User: The target is NapD, a chaperone from Gammaproteobacteria. Where on it does this nanobody sit, and what should I know about these sequences?
Target: MAICSLIVQANPQCLDTVKESLGAMKGVEVHAHNEQGKMVVSIDHPSRTYCSQAMSDMTQIQGVMSTSLVYEYQEDLEPGFASK
Starting nanobody: QVQLQESGGGLVAAGGSLRLSCAASGNLLRIPTVGWYRQAPGKERELVASISRVEVTNYADSVKGRFTISRDNAKNTVYLAMASLKPEDTAVYYCAASRRPPFPHYPLKEEDYKYWGQGTQVTVSS

In silico complex, binder last:
Amino acid sequence: MAICSLIVQANPQCLDTVKESLGAMKGVEVHAHNEQGKMVVSIDHPSRTYCSQAMSDMTQIQGVMSTSLVYEYQEDLEPGFASK
Amino acid sequence: QVQLQESGGGLVAAGGSLRLSCAASGNLLRIPTVGWYRQAPGKERELVASISRVEVTNYADSVKGRFTISRDNAKNTVYLAMASLKPEDTAVYYCAASRRPPFPHYPLKEEDYKYWGQGTQVTVSS
Repeated sequence: MAICSLIVQANPQCLDTVKESLGAMKGVEVHAHNEQGKMVVSIDHPSRTYCSQAMSDMTQIQGVMSTSLVYEYQEDLEPGFASK
Repeated sequence: QVQLQESGGGLVAAGGSLRLSCAASGNLLRIPTVGWYRQAPGKERELVASISRVEVTNYADSVKGRFTISRDNAKNTVYLAMASLKPEDTAVYYCAASRRPPFPHYPLKEEDYKYWGQGTQVTVSS
């Protein structure tokens, strides 16, 4: 299991469309935001490769200015979990 | 750099089902978007369905409810499950890949797909 907590800084004028785009990503949840466009976002997915690729895709959302990893939690994986 | 190979096409009676497969030569998670296109005789090539590596999906109106796109990262394969097939679904089906991810307000265009398979024929008899 992998959980990443991120700060996503978005253009305040794009908040709704950025939230919609983030919510369309599997395992991604927007927990909070302020009027200045700072968003608290998590990625919950068993694949660490998925988490890194989802973060990369977030930077391509129109209106996203930056992403910052705040916290990453990784439990030990069971034998036979696919590597990438 | 990305190689795609379609399989699963063939002849099927109207109302029948087929599942197309698109095998990718590399790690599927490094391919932002895979789409299925089709081209019927005398028609322009059109998008049927697409799926991103973060599982954002899109479907043409003509296939919604009948076709399902899915991905299996462990097998590096994208599938198109086609049900309730009609003679109008007869076409060559192509798997294509893009380096751009789609978003709700920023869909991909055919020009964004830079890597294409050779195509597989689907024929639906009436």

Expert: The site spans the target's helical residues Thr17, Glu20, Ser21, Ala24, Tyr50, Gln53, Asp57, Met58 and Gln60, plus Met25, Lys26, Ile61 and Gln62 in loops. Numbering runs sequentially along each chain, without an antibody scheme. Every structure here, and every gain or loss of affinity, is a computational estimate rather than a measurement. Changes are always to the binder, and each variant is compared with the reference, the best design so far.

User: Does R53L/H105S reduce the binder's affinity for the target?

Expert: Yes, predicted affinity decreases. In the starting binder, Arg53 in CDR2 forms a salt bridge with target Asp57 and a hydrogen bond with Gln53, while His105 in CDR3 hydrogen-bonds to target Glu20. Leucine cannot make such bonds, and serine may be too short. The variant has no reliable pose to show which loss matters.

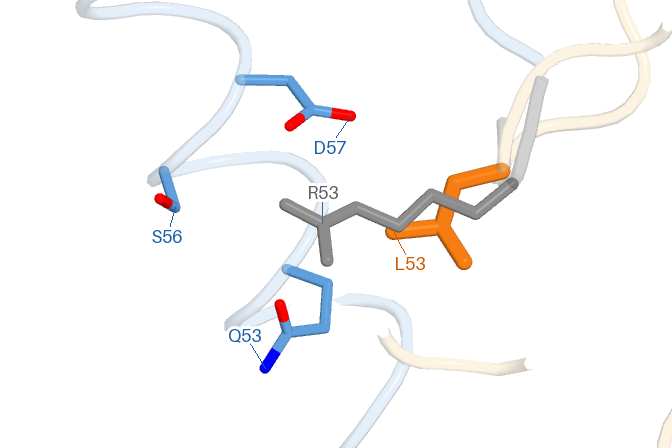
R53L, overlaid on the earlier pose near target Gln53, Ser56 and Asp57, with the old side chain gray, the new one orange and target residues blue. In every panel, a dashed line is a polar contact in that particular model; the text follows the consensus of the predictions, so the two can differ.

User: Would P101I tighten or loosen the grip on the target?

Expert: Tighten it, by prediction, so this becomes the reference. Like the proline, Ile101 in CDR3 lies against target Asp57 and Gln60, but it adds a backbone hydrogen bond to Gln60, as does binder Arg99. Removing proline frees a backbone NH and may let the loop settle closer. Binder Val54 also reaches Asp57, though Arg53 lets go of target Gln53, and Leu29 of target Thr49.

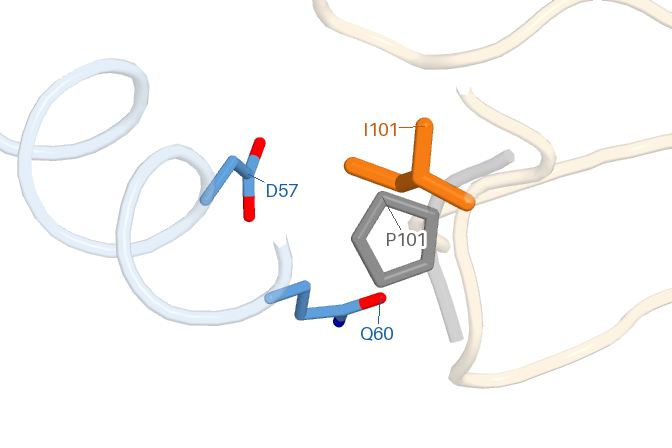
P101I beside target Asp57 and Gln60.

User: Is V54L/V56I expected to increase affinity?

Expert: No; a large decrease is expected. In CDR2, Val54 nestles among target Met25, Tyr50, Ala54 and Asp57 and bonds backbone to backbone with Lys26, while Val56 rests on target Ala24 and Met25. Enlarging both could crowd this patch, but no trustworthy pose emerges to confirm that.

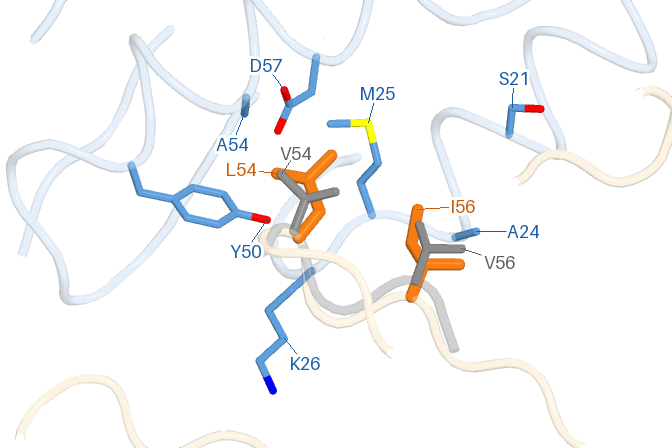
V54L/V56I, overlaid on the earlier pose near target Ala24, Met25, Lys26 and Tyr50.

User: Does L29P/F103L weaken binding?

Expert: Yes, predicted affinity falls sharply, and the placement becomes uncertain. Leu29 in CDR1 only grazes target Gln53, whereas Phe103 in CDR3 fits against target Ser21, Met25, Gln60 and Ile61. Leucine may fill that space less well than a flat ring, though the proline could also distort CDR1.

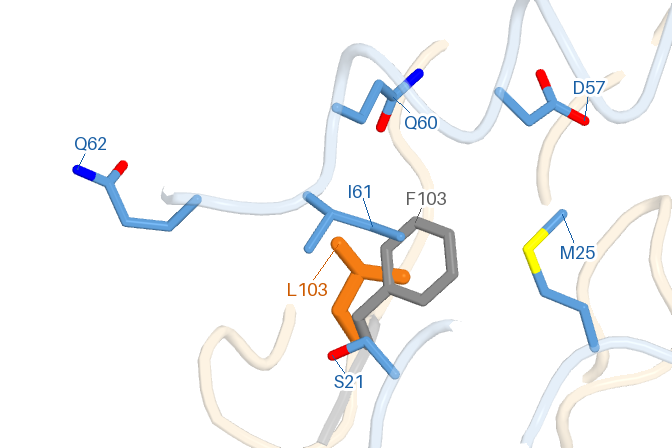
F103L, overlaid on the earlier pose near target Ser21, Met25, Gln60 and Ile61.

User: Would R53S/F103H tighten or loosen the grip?

Expert: Loosen it greatly, according to the model, which finds no convincing pose. Serine gives up the binder's salt bridge to target Asp57, and histidine offers a smaller, more polar ring to greasy target Met25 and Ile61. Either could be responsible.

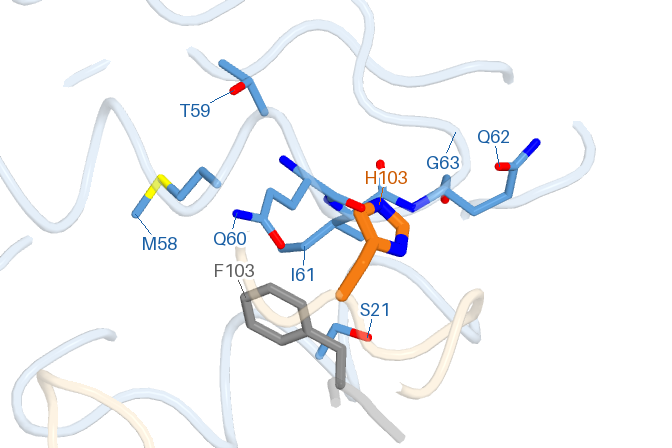
F103H, overlaid on the earlier pose near target Ser21, Gln60 and Ile61.

User: Is R100K/F103P expected to raise affinity?

Expert: No; a steep drop is expected, with no dependable pose. Binder Arg100 in CDR3 merely brushes target Gln60, and lysine keeps its charge. Proline at 103 removes the aromatic ring and constrains the backbone, making it the likelier cause, although the two are not separated.

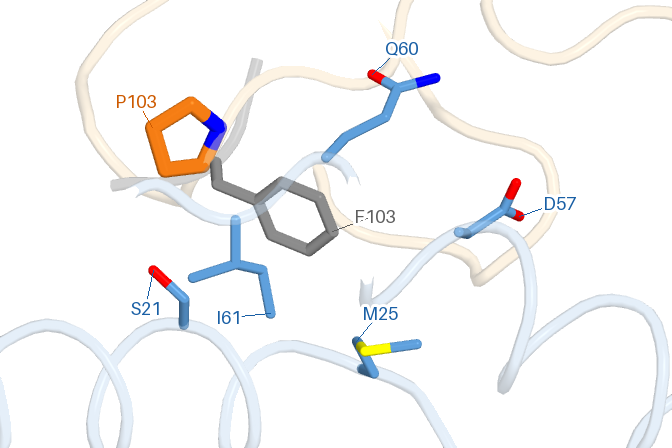
F103P, overlaid on the earlier pose near target Ser21, Met25 and Ile61.

User: Does R99A/F103M reduce affinity?

Expert: Yes, computed affinity is far lower, and the new contacts are unclear. Binder Arg99 in CDR3 makes a backbone hydrogen bond to target Gln60, which alanine could in principle keep. Methionine is hydrophobic but flexible, so it may be a poor substitute for the rigid face of Phe103.

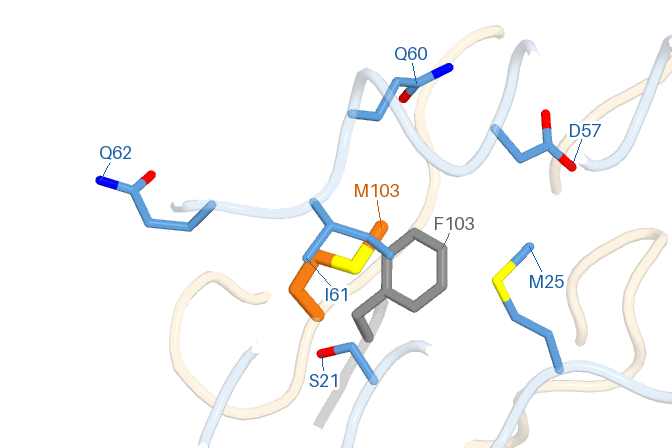
F103M among target Ser21, Met25, Gln60 and Ile61.

User: Would I101N/F103L strengthen or weaken the hold?

Expert: Weaken it considerably, the prediction says, leaving no well-defined complex. Asparagine makes polar the binder side chain that lies on target Asp57 and Gln60, while leucine again removes the ring at 103. Both plausibly erode CDR3's packing.

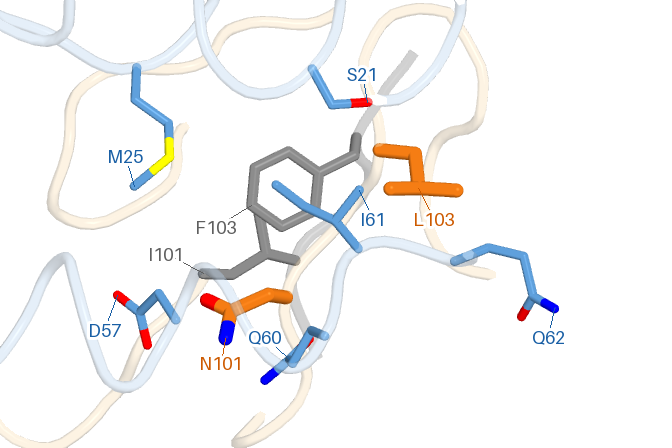
I101N/F103L, overlaid on the earlier pose near target Met25, Asp57, Gln60 and Ile61.

User: Is V54L/F103Y expected to increase affinity?

Expert: Yes, an increase is expected, and both changes enter the reference. Binder Tyr103 keeps the ring's contacts with target Ser21, Met25, Gln60 and Ile61, and adds a hydrogen bond to the backbone of Asp57. Binder Leu54 retains target Met25, Ala54 and the Lys26 backbone bond but loses Tyr50 and Asp57, while Arg53 touches target Gln53 again. The tyrosine hydroxyl is an appealing explanation, though it is not tested alone. Leucine is evidently tolerated at 54 here, which casts suspicion on V56I in the earlier pair.

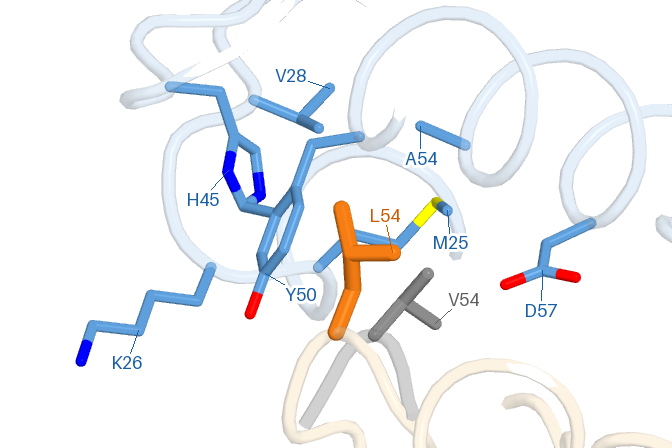
V54L beside target Met25, Lys26, Tyr50 and Ala54.

User: Does R100V/I101M lower affinity?

Expert: Yes, predicted affinity drops steeply, without a credible pose. Binder Arg100 hardly meets target Gln60, but Ile101 packs against Asp57 and Gln60 and hydrogen-bonds to the latter. Methionine lacks isoleucine's branching, while valine introduces a branch next door, so the pair may reshape CDR3.

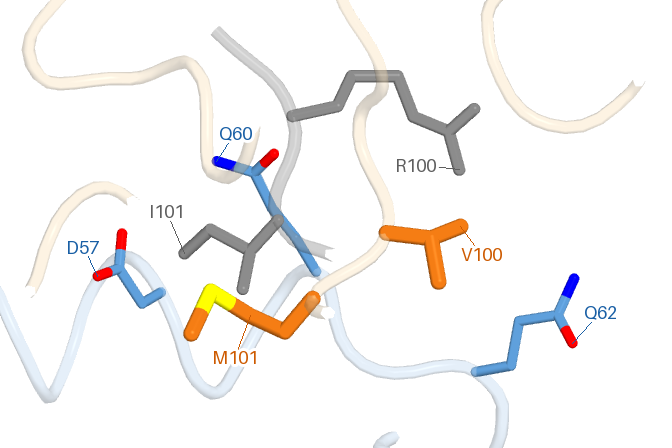
R100V/I101M near target Asp57, Gln60 and Gln62.

User: Would L29N/V56F tighten or loosen the grip?

Expert: Loosen it markedly, in a model too uncertain to give new contacts. In the current reference, binder Leu29 leans on target Tyr50, and Val56 on target Ala24 and Met25. Asparagine sacrifices a hydrophobic contact, and phenylalanine may be too bulky for valine's place.

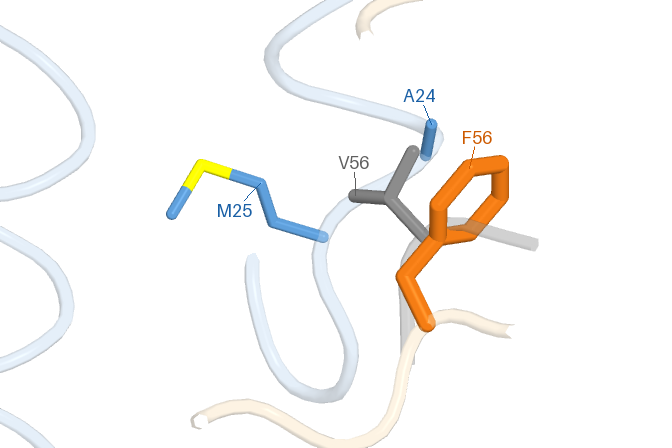
V56F beside target Ala24 and Met25.

User: Is P104T/Y106F expected to improve affinity?

Expert: No; a large decrease is expected, and the pose is unresolved. In CDR3, Pro104 lies along the target helix at Glu20, Ser21 and Ala24, and Tyr106 rests on target Gln62. Threonine removes proline's backbone constraint, while phenylalanine keeps the ring at 106 and drops only its hydroxyl.

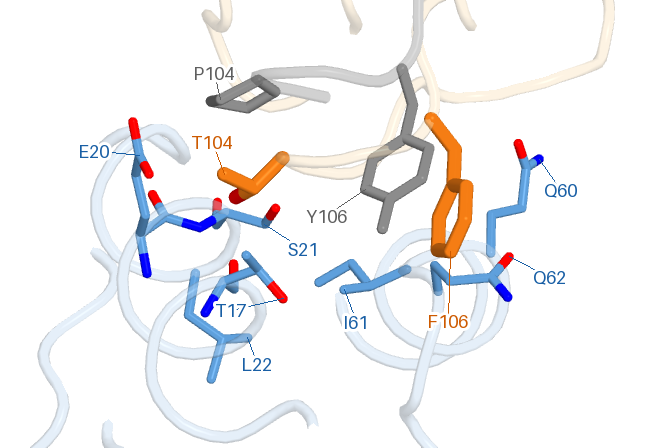
P104T/Y106F, overlaid on the earlier pose near target Glu20, Ser21 and Gln62.

User: Does P104T alone reduce affinity?

Expert: Yes, predicted affinity again falls a long way, with no settled pose. This change is therefore sufficient for a large loss, and Y106F remains unjudged. Binder Pro104 probably both packs against the target helix and holds the turn that positions Tyr103.

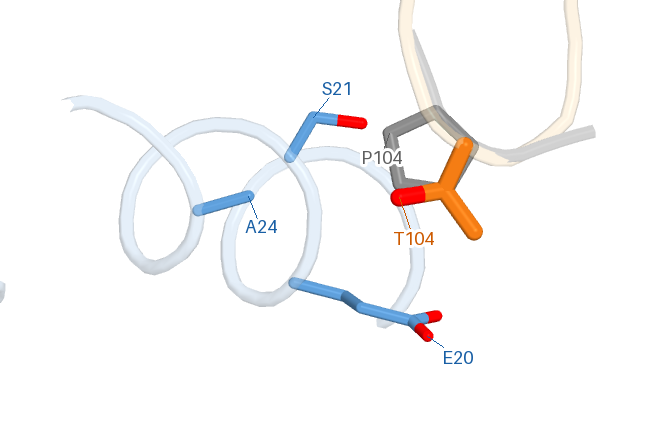
P104T beside target Glu20, Ser21 and Ala24.

User: Would R30S/L54S tighten or loosen the grip?

Expert: Tighten it, the model suggests, and both changes join the reference. Position 30 in CDR1 has no lasting target contact before or after. Binder Ser54 keeps target Met25 and the Lys26 backbone bond, trading Ala54 for Tyr50. Binder Leu29 gains a backbone hydrogen bond to target Gln53, while Arg53 loses packing on Asp57 but keeps the salt bridge. A smaller residue at 54 may let the loops reseat, but the contacts do not reveal which change helps.

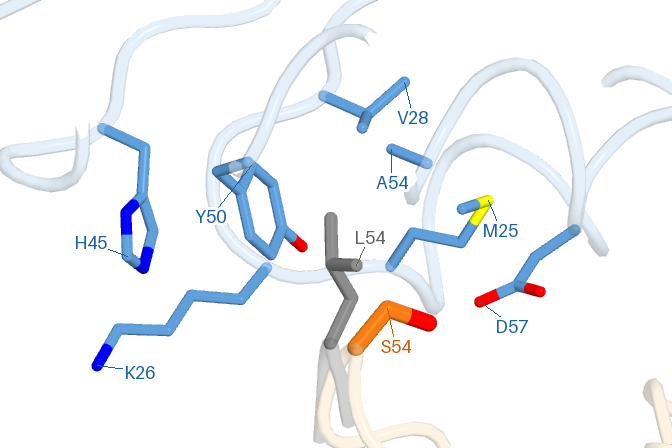
L54S beside target Met25, Lys26, Tyr50 and Ala54.

User: Is Y103R expected to increase affinity?

Expert: No; a major decrease is expected, and the binder cannot be placed with confidence. Arginine might seem suited to nearby target Asp57, but Tyr103 bonds to that residue's backbone and covers target Met25 and Ile61. A flexible, charged chain probably cannot replace that ring, and here the loss belongs to position 103 alone.

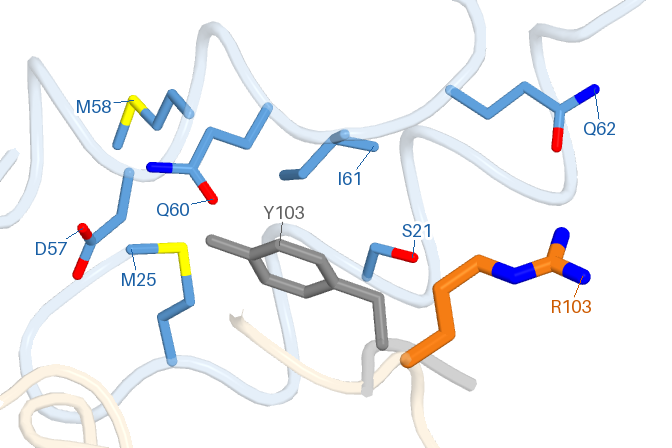
Y103R among target Ser21, Met25, Asp57 and Ile61.

User: Does L29I/Y103D reduce affinity?

Expert: Yes, computed affinity is much lower, with no reliable pose. Isoleucine might disturb binder Leu29's backbone bond to target Gln53. Aspartate looks the harsher change, since it removes the ring and brings a negative charge near target Asp57 and hydrophobic Met25 and Ile61.

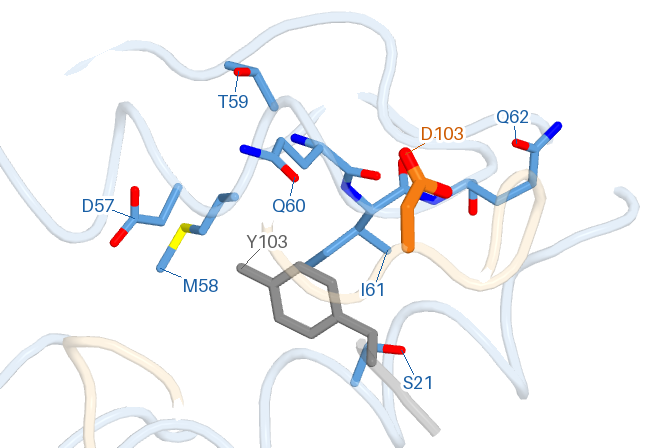
Y103D, overlaid on the earlier pose near target Ser21, Asp57 and Ile61.

User: Would R99P/P104D tighten or loosen the grip?

Expert: Loosen it substantially, by prediction, and the binding geometry is unclear. Proline at 99 could disrupt the binder's backbone bond to target Gln60. Aspartate at 104 gives up the proline, as threonine does, and may also repel target Glu20.

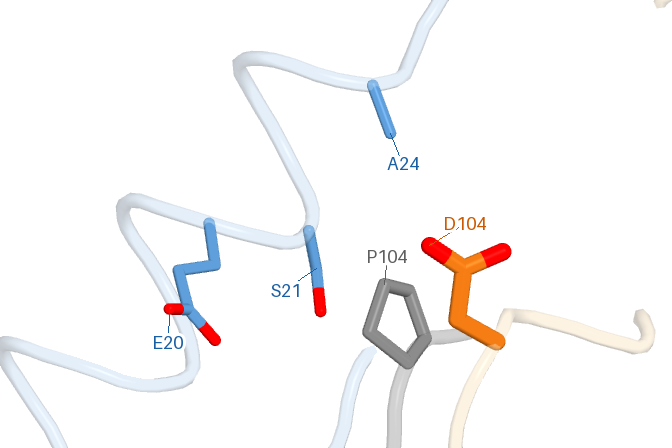
P104D beside target Glu20, Ser21 and Ala24.

User: Which design comes out best overall?

Expert: The one carrying R30S/V54S/P101I/F103Y relative to the start. It is predicted to bind far better than the starting nanobody, with a confidently modelled interface.
Final nanobody: QVQLQESGGGLVAAGGSLRLSCAASGNLLSIPTVGWYRQAPGKERELVASISRSEVTNYADSVKGRFTISRDNAKNTVYLAMASLKPEDTAVYYCAASRRIPYPHYPLKEEDYKYWGQGTQVTVSS

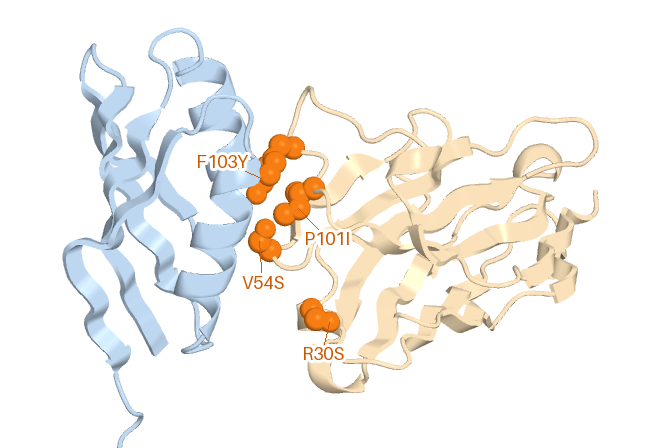
The whole final complex, with the target pale blue, the binder pale orange and side chains that differ from the start as orange spheres.

User: So what does this target want from a binder?

Expert: The predictions favor a CDR3 with an aromatic six-membered ring at 103, against target Ser21, Met25, Gln60 and Ile61; tyrosine there also bonds to the Asp57 backbone. They favor proline at 104 along the target helix, and isoleucine over proline at 101, with backbone bonds from 99 and 101 to target Gln60. Binder His105 and Tyr106 meet target Glu20 and Gln62, though neither is tested alone.

In CDR2, the favored design keeps salt bridges from Arg53 to target Asp57 and from Glu55 to target Lys26, with compact Val56 on target Ala24 and Met25. Position 54 accepts valine, leucine or serine, each preserving the backbone bond to Lys26. In CDR1, Leu29 adds a backbone bond to target Gln53.

The clearest things to avoid, in these predictions, are arginine at 103 and threonine at 104. Other nonaromatic residues or histidine at 103, aspartate at 104, larger side chains at 56 and loss of Arg53 also fare poorly, but only in paired changes, so those warnings are less certain.